Designing a nanobody against a Hymenobacter addiction module protein

The target is an addiction module protein from Hymenobacter, or possibly one domain of it: MIYDTLTPDQLMGLTSEEIRAIIRKIGQRINQLHDQAQAILPTEEREKLSAEWRSIVQVRKTLYDRLYELGEDAFLAQAA

The starting nanobody, numbered sequentially along its chain, is: EVQLVESGGGLVQAGGSLRLSCVASGIPLGLNVMAWYRQPPGNERDWVATIVGDSTYYADSVKGRFTVSRDNAKNTLYLQMNSLEPEDTATYYCWDFDNDIWGQGTLVTVSS

Modelled complex:
């Protein structure tokens, strides 16, 4: 839905806090897709879910690589 | 209810090895971002290792000695710790970044 077109400029403009928030939203969506995959769905809807899943998994990895390049903030997460 | 439970800590001689386990319940670990942290006695919590999908990331102090992995069939995150040093003495915590949930911790003591 929201992150299949994250551009390099958009990525570089995000703070570590914003990146963490996006990664958490992606994780929530992955859990929803996992639950939906347990249901019987029309083929077209299943294909849409699979495409979204593949896209957001890749986006999350890209965001985590950025946090790693920034050297800390997600890996030293604050208890909130 | 979502819980993370660490185990496998204990007393070990310097140069030895331990494998820590973190068993999740109430959620599949699957593709969640999971991490290990440690808190040495009287000190701040320090990052140790993170796993994102199939990718792993390590603090410089443990690189080459520690390995993070997961077994999705057992819903368990692991930390294999080799060539242990007294400086590795700490309470080790697993963390589910996606859900912002911590385990209770497991104590590792490395004696000289």
């Amino acid at each position: 839905m929201i992150y299949d077109t994250l551009t390099p400029d958009q990525l570089m403009g995000l703070t570590s806090e914003e990146i963490r928030a996006i990664i958490r939203k992606i994780g929530q969506r992955i859990n929803q897709l996992h639950d939906q995959a347990q249901a019987i769905l029309p083929t077209e809807e299943r294909e849409k879910l699979s495409a979204e899943w593949r896209s957001i998994v890749q986006v999350r990895k890209t965001l985590y690589d950025r946090l790693y390049e920034l050297g800390e903030d997600a890996f030293l997460a604050q208890a909130a | 209810e979502v819980q993370l439970v660490e185990s496998g800590g204990g007393l070990v001689q310097a140069g030895g090895s331990l494998r820590l386990s973190c068993v999740a319940s109430g959620i599949p670990l699957g593709l969640n971002v999971m991490a290990w942290y440690r808190q040495p006695p009287g000190n701040e919590r320090d990052w140790v290792a993170t796993i994102v999908g199939d990718s792993t990331y390590y603090a410089d102090s443990v690189k080459g000695r520690f390995t993070v992995s997961r077994d999705n069939a057992k819903n368990t995150l692991y930390l294999q710790m080799n060539s242990l040093e007294p400086e590795d003495t700490a309470t080790y915590y697993c963390w589910d970044f996606d859900n912002d949930i911590w385990g209770q911790g497991t104590l590792v003591t490395v004696s000289s």

All structures and binding outcomes here come from computation, not from measurement.

Problem: In round 1, the starting nanobody is the parent. Is it correct to say that arginine in place of its CDR2 residue Tyr57 improves predicted binding?

Solution: Incorrect; the variant underperforms. An aromatic ring gives way to a flexible, positively charged chain, but neither design has a reliable pose on the target, so contacts cannot explain the loss.

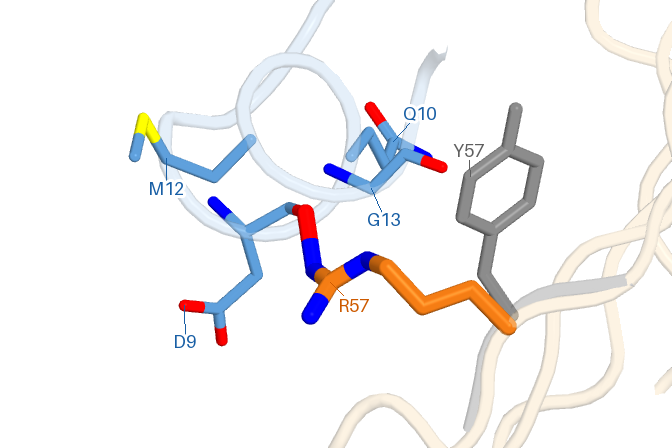
Arginine in place of Tyr57 near target Asp9, Gln10 and Met12, with the old binder laid onto the new pose (old side chain gray, new orange, target residues blue). Each close-up shows one of several predicted models, with close polar atoms joined by dashes; some don't hold up in repeat predictions, and the text doesn't count them.

Problem: What is the verdict on round 2, with leucine in place of Pro28 in CDR1 and histidine in place of Tyr57?

Solution: Detrimental, by prediction. Leucine frees the backbone from proline's constraint, and histidine offers a smaller, more polar ring. The docking remains uncertain, and neither substitution can be singled out.

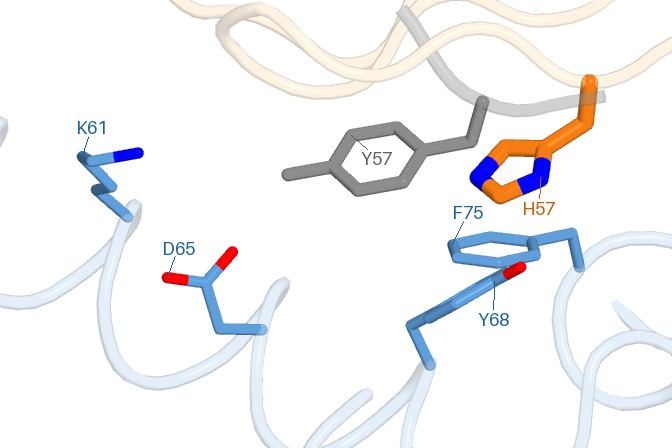
Histidine in place of Tyr57, with target Lys61, Asp65, Tyr68 and Phe75.

Problem: Is round 3, with serine in place of Asn32 in CDR1 and lysine in place of Phe97 in CDR3, likely to strengthen binding?

Solution: No, the pair is predicted to weaken it. One polar side chain shortens and a hydrophobic ring becomes a positive charge, with no dependable contacts to show which matters.

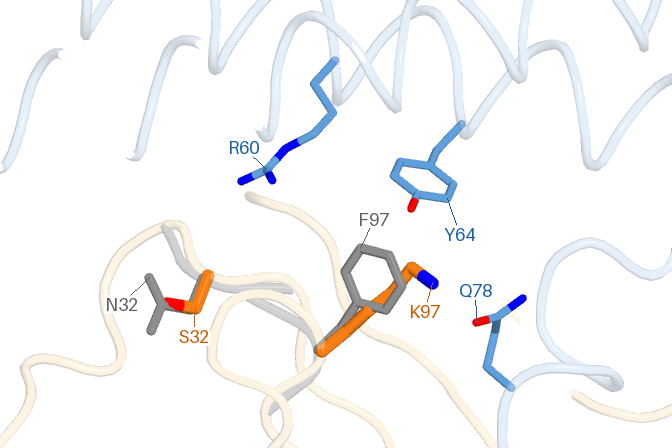
Serine in place of Asn32 and lysine in place of Phe97 near target Arg60, Tyr64 and Gln78, with the old binder laid onto the new pose.

Problem: In round 4, does phenylalanine in place of Val33 in CDR1 make a stronger or weaker binder than the parent?

Solution: Weaker, as modelled. The position stays hydrophobic but grows much bulkier. Crowding is conceivable, though the pose is too uncertain to show it.

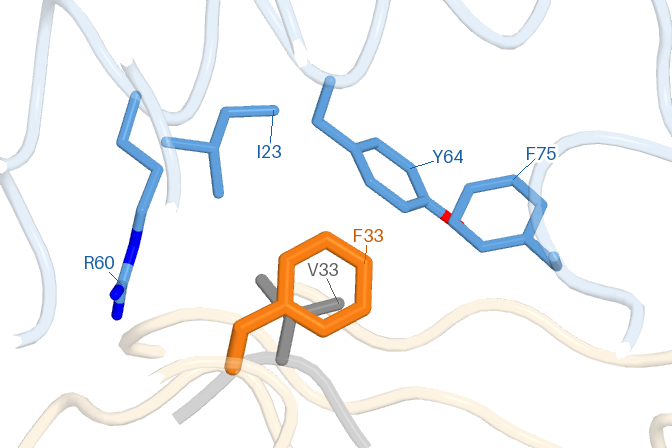
Phenylalanine in place of Val33, with target Ile23, Arg60, Tyr64 and Phe75.

Problem: Is it correct to say that round 5, with valine in place of Asp98 in CDR3, outperforms the parent?

Solution: Incorrect; its predicted binding is poorer. The loop trades a negative charge for a branched hydrophobic group and still finds no well-defined site.

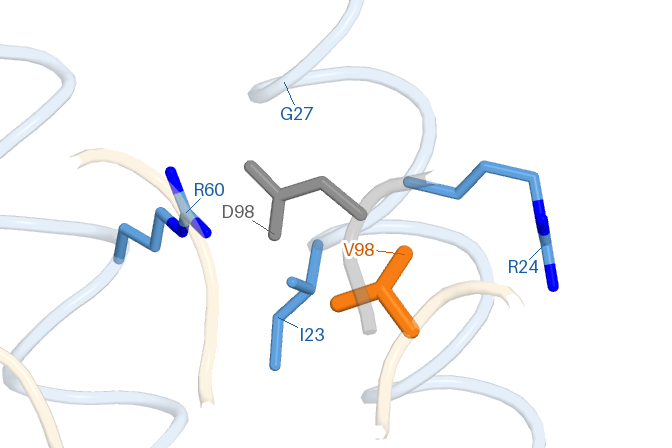
Valine in place of Asp98, with target Ile23, Arg24, Gly27 and Arg60.

Problem: What is the verdict on round 6, with leucine in place of Thr50 in CDR2 and tyrosine in place of Asn99 in CDR3?

Solution: Detrimental in the model. Both substitutions add surface that could be buried against a partner, yet no trustworthy complex emerges, and their effects cannot be separated.

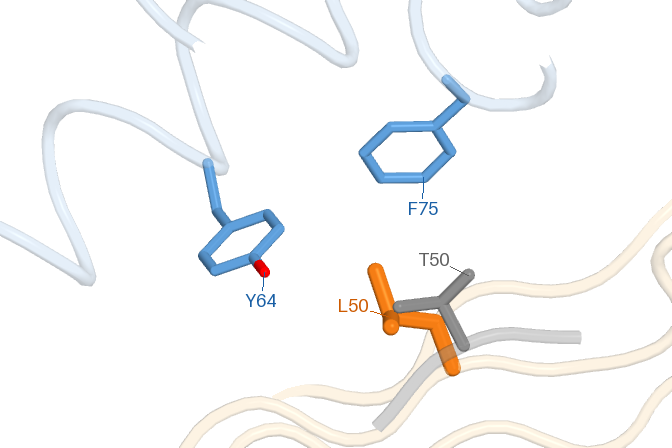
Leucine in place of Thr50, with target Tyr64 and Phe75.

Problem: Is round 7, with isoleucine in place of Tyr57 and tyrosine in place of Phe97, likely to strengthen binding?

Solution: No, weaker binding is expected. CDR2 loses a ring and its hydroxyl while CDR3 gains a hydroxyl, and the pose stays unresolved. The starting nanobody remains the parent.

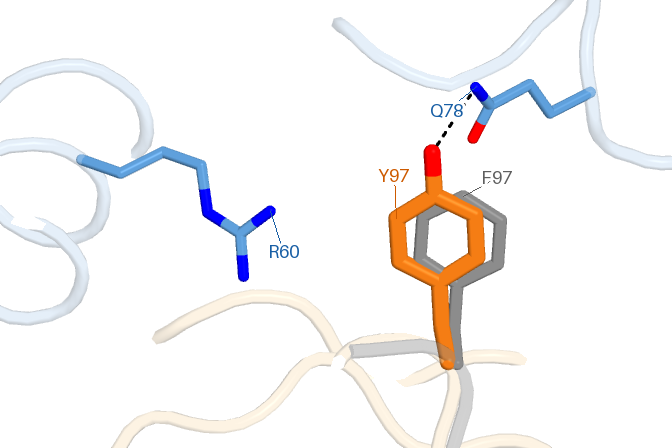
Tyrosine in place of Phe97 near target Arg60 and Gln78, with the old binder laid onto the new pose.

Problem: In round 8, do aspartate in place of Gly53 in CDR2 and glutamate in place of Asp100 in CDR3 make a stronger or weaker binder?

Solution: Far stronger, by prediction. The nanobody now takes a definite position on the target's helices. Asp53 forms a salt bridge with target Arg60, while Glu100 lies against target Arg24 and forms another. Pairing two acids with two arginines plausibly anchors both loops, although this round cannot divide the credit. Both substitutions are carried forward in the new parent.

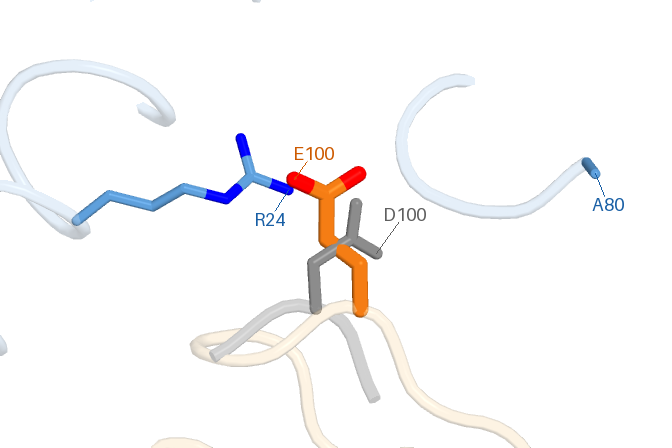
Glutamate in place of Asp100, with target Arg24 and Ala80.

Problem: Is it correct to say that round 9, which restores aspartate in place of Glu100, outperforms the parent?

Solution: Incorrect; it underperforms in the model. Aspartate has the same charge but is one methylene shorter. It loses the salt bridge and only grazes target Arg24 and Ala77, so reach appears to matter. The nanobody's Trp95 and Trp102 gain contact with target Ala77, but its contacts with target Asp65, Glu72 and Ala79 suffer. Glu100 stays.

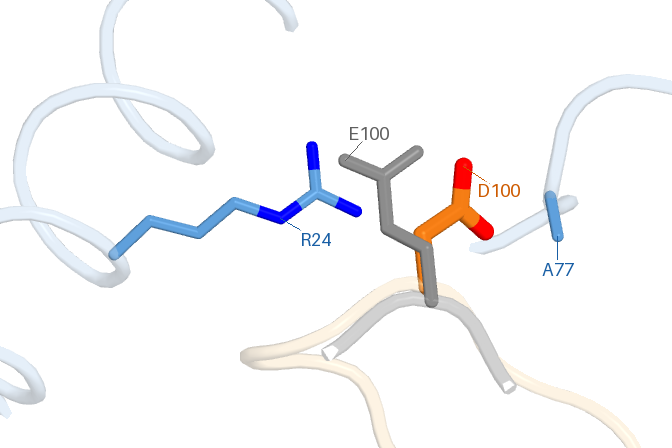
Aspartate in place of Glu100, with target Arg24 and Ala77.

Problem: What is the verdict on round 10, with phenylalanine in place of Tyr57 and valine in place of Phe97?

Solution: Detrimental to predicted binding. Tyr57 rests against target Tyr64, Asp65 and Tyr68 and hydrogen-bonds to Asp65. Phenylalanine keeps the packing and adds target Phe75, but cannot make that bond. Phe97 covers target Arg20, Ile23, Arg24 and Gln78, with a backbone hydrogen bond to Arg24, whereas valine retains only Gln78. The nanobody's Leu31 also leaves target Ile30. Either substitution could account for the decline.

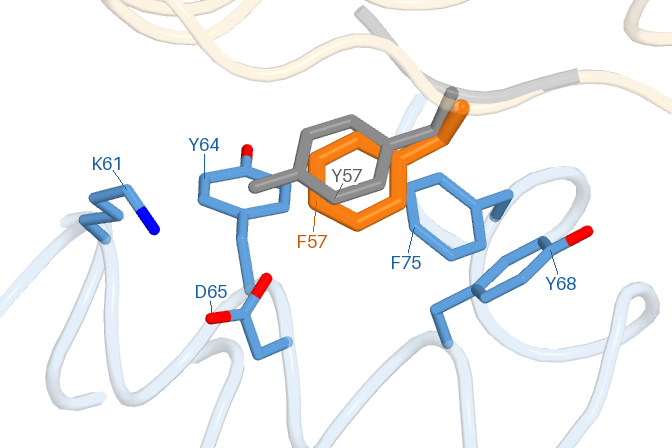
Phenylalanine in place of Tyr57, with target Tyr64, Asp65, Tyr68 and Phe75.

Problem: Is round 11, with isoleucine in place of Asp98 and phenylalanine in place of Glu100, likely to strengthen binding?

Solution: No, it is predicted to weaken it greatly, and the pose becomes unreliable. In the parent, Asp98 brushes target Arg24, Gly27 and Arg60, and Glu100 pairs with Arg24. Two hydrophobic residues probably suit this positive patch poorly, though their individual costs are unknown.

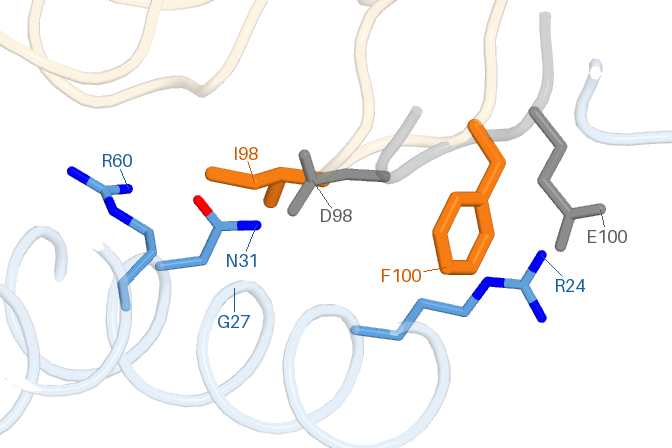
Isoleucine in place of Asp98 and phenylalanine in place of Glu100, with target Arg24, Gly27, Asn31 and Arg60.

Problem: In round 12, does leucine in place of Tyr57 make a stronger or weaker binder than the parent?

Solution: Much weaker, as computed, and the complex no longer has a clear arrangement. Leucine offers neither a flat ring to lay against target Tyr64 and Tyr68 nor a hydroxyl for target Asp65. Hydrophobicity alone seems insufficient here.

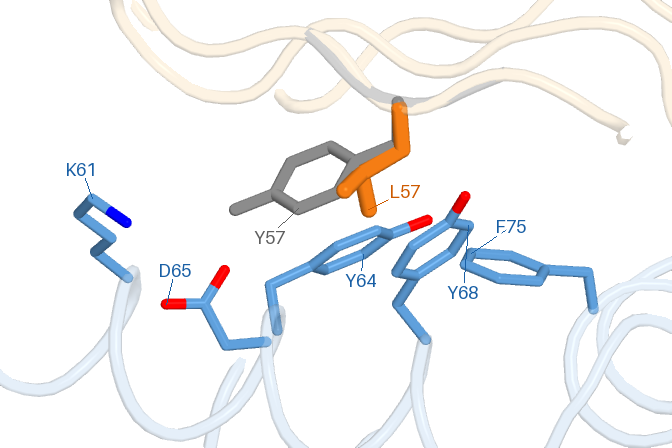
Leucine in place of Tyr57 near target Tyr64, Asp65 and Tyr68, with the variant laid onto the parent's pose.

Problem: Is it correct to say that round 13, with serine in place of Asp98, outperforms the parent?

Solution: Incorrect; it is expected to bind less well. Both side chains make only glancing contact with target Arg24 and Gly27, and serine brushes target Gln28 instead of Arg60. The nanobody's Tyr57 also stops packing against target Asp65. Aspartate may help through its charge near the arginines even without a salt bridge, which would fit the losses with valine and isoleucine too.

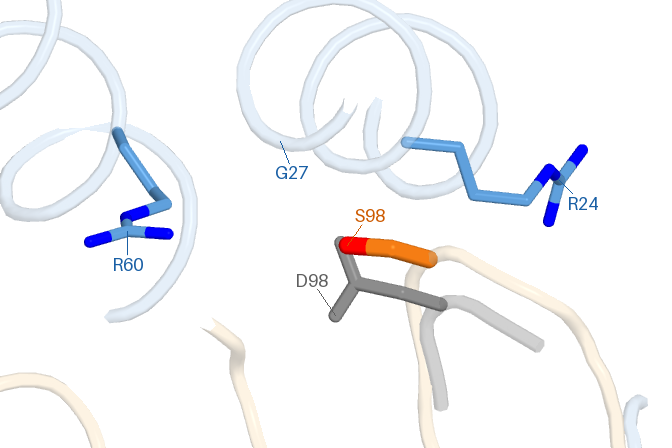
Serine in place of Asp98, with target Arg24, Gly27 and Arg60.

Problem: What is the verdict on round 14, with alanine in place of Ser55 in CDR2?

Solution: Neutral, by prediction. Serine hardly reaches target Lys61, while alanine sits against it. Elsewhere the nanobody's Asn32 gains a hydrogen bond to target Asn31 and its Tyr37 shifts from target Ala79 to Leu76, but packing on target Asp65 and Gln78 slips. These changes seem to cancel, and the parent keeps Ser55.

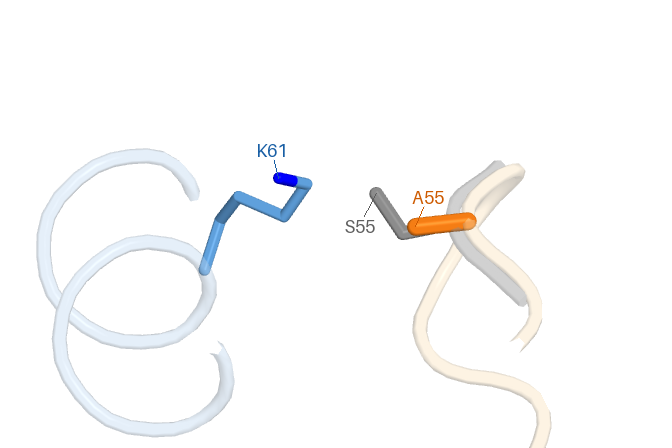
Alanine in place of Ser55, with target Lys61.

Problem: Is round 15, with tyrosine in place of Asp53, likely to strengthen binding?

Solution: No, the model has it weakening binding sharply. Tyrosine packs against target Val57 and Lys61 but gives up the salt bridge to target Arg60. The nanobody's Asp98 takes over that pairing without rescuing the result, which suggests that the acid is most useful at position 53 itself.

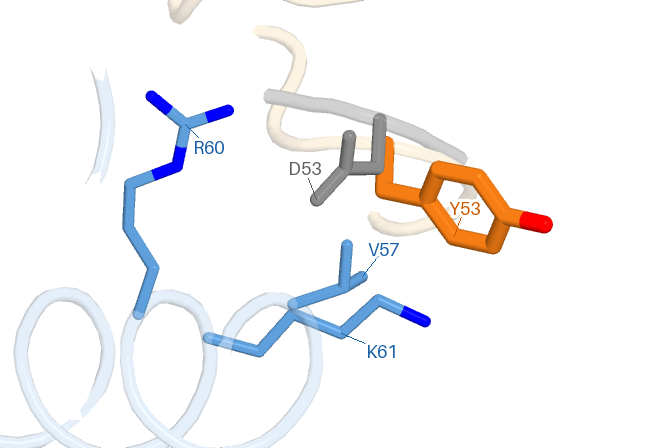
Tyrosine in place of Asp53, with target Val57, Arg60 and Lys61.

Problem: In round 16, does arginine in place of Val33 make a stronger or weaker binder than the parent?

Solution: Far weaker in the prediction. Valine packs against target Arg60 and Tyr64. Arginine keeps both contacts and adds a hydrogen bond to Tyr64, but brings a positive charge close to Arg60. Meanwhile the nanobody's Leu31 loses its hold on target Ile30, His34 and Trp53. Repulsion and bulk probably combine to displace CDR1.

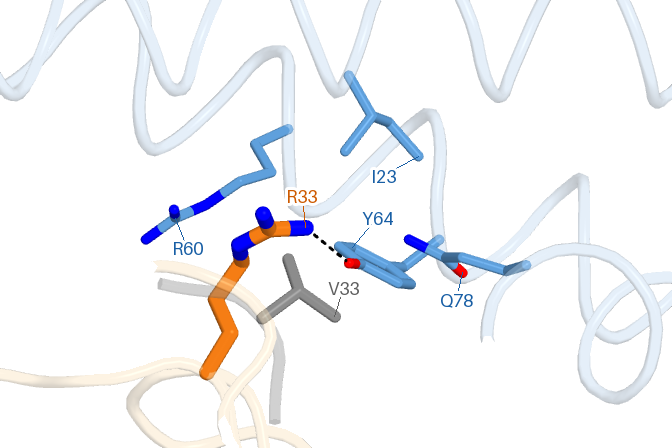
Arginine in place of Val33, with target Ile23, Arg60, Tyr64 and Gln78.

Problem: Is it correct to say that round 17, with glycine in place of Asp53 and tyrosine in place of Phe97, outperforms the parent?

Solution: Incorrect; predicted binding falls steeply and the docking turns uncertain. Glycine removes the acid that pairs with target Arg60, while tyrosine adds a hydroxyl to the ring lying on target Ile23 and Arg24. The missing salt bridge is a plausible cause given round 15, but the hydroxyl may also contribute.

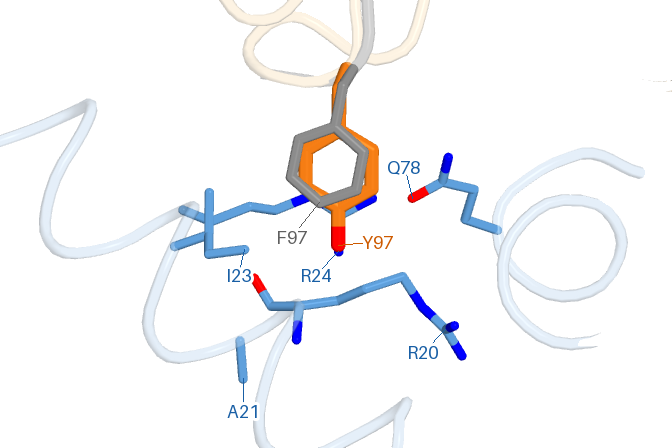
Tyrosine in place of Phe97 near target Arg20, Ile23, Arg24 and Gln78, with the variant laid onto the parent's pose.

Problem: What is the verdict on round 18, with serine in place of Val33?

Solution: Highly beneficial, as modelled. Serine gives up valine's packing on target Arg60, keeps that on target Tyr64, and adds a hydrogen bond to Tyr64. The nanobody's Tyr37, Thr50 and Asp53 gain contact with target Leu76, Phe75 and Val57 respectively, though its Phe97 leaves target Arg20. A small, uncharged polar residue seems to let the surfaces settle together, consistent with the losses from bulky phenylalanine and arginine. Ser33 is carried forward in the new parent.

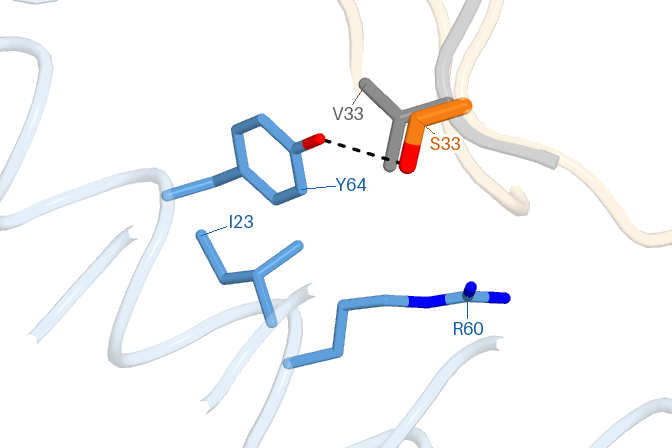
Serine in place of Val33, with target Ile23, Arg60 and Tyr64.

Problem: Is round 19, with tryptophan in place of Tyr57, likely to strengthen binding?

Solution: No, a large loss is predicted. Like this parent's tyrosine, tryptophan packs against target Tyr64, Tyr68 and Phe75 and hydrogen-bonds to target Asp65. However, it no longer packs against Asp65, and the nanobody's Asp53 leaves target Val57. The larger ring may shift CDR2, but these modest changes do not fully explain the drop.

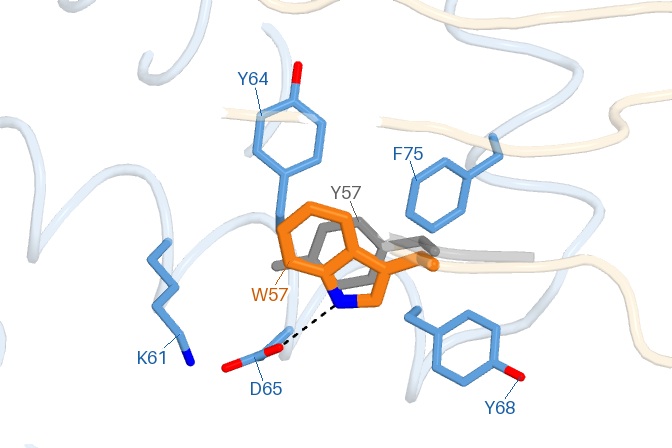
Tryptophan in place of Tyr57, with target Tyr64, Asp65, Tyr68 and Phe75.

The best design overall comes from round 18 and carries Ser33, Asp53 and Glu100. It has a confidently modelled interface and is predicted to bind far better than the start: EVQLVESGGGLVQAGGSLRLSCVASGIPLGLNSMAWYRQPPGNERDWVATIVDDSTYYADSVKGRFTVSRDNAKNTLYLQMNSLEPEDTATYYCWDFDNEIWGQGTLVTVSS

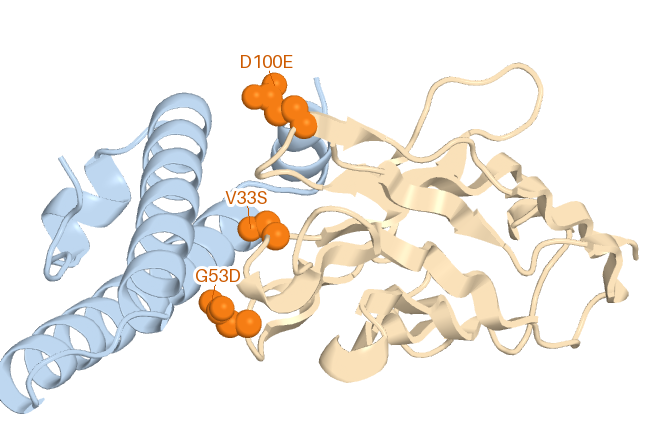
The whole final complex, with the target pale blue, the binder pale orange and the side chains that differ from the start as orange spheres.

For this target, the predictions favor acids placed to meet two arginines: aspartate at nanobody position 53 for target Arg60, and the longer glutamate at position 100 for target Arg24, with Asp98 kept nearby. They also favor a small polar serine at position 33 to hydrogen-bond with target Tyr64, and tyrosine at position 57 to pack among the target's aromatic rings while bonding to its Asp65. Phe97 covers target Ile23, Arg24 and Gln78, although it is never changed alone.

Further modelled support comes from the nanobody's Leu31 on target Ile30, His34 and Trp53, and from its framework residues Tyr37, Trp47 and Trp102 along the target stretch from Tyr68 to Ala79. The predictions argue against bulk or positive charge at position 33, removing the acids at 53, 98 or 100, shortening Glu100, and exchanging Tyr57 for an aliphatic side chain or a larger ring.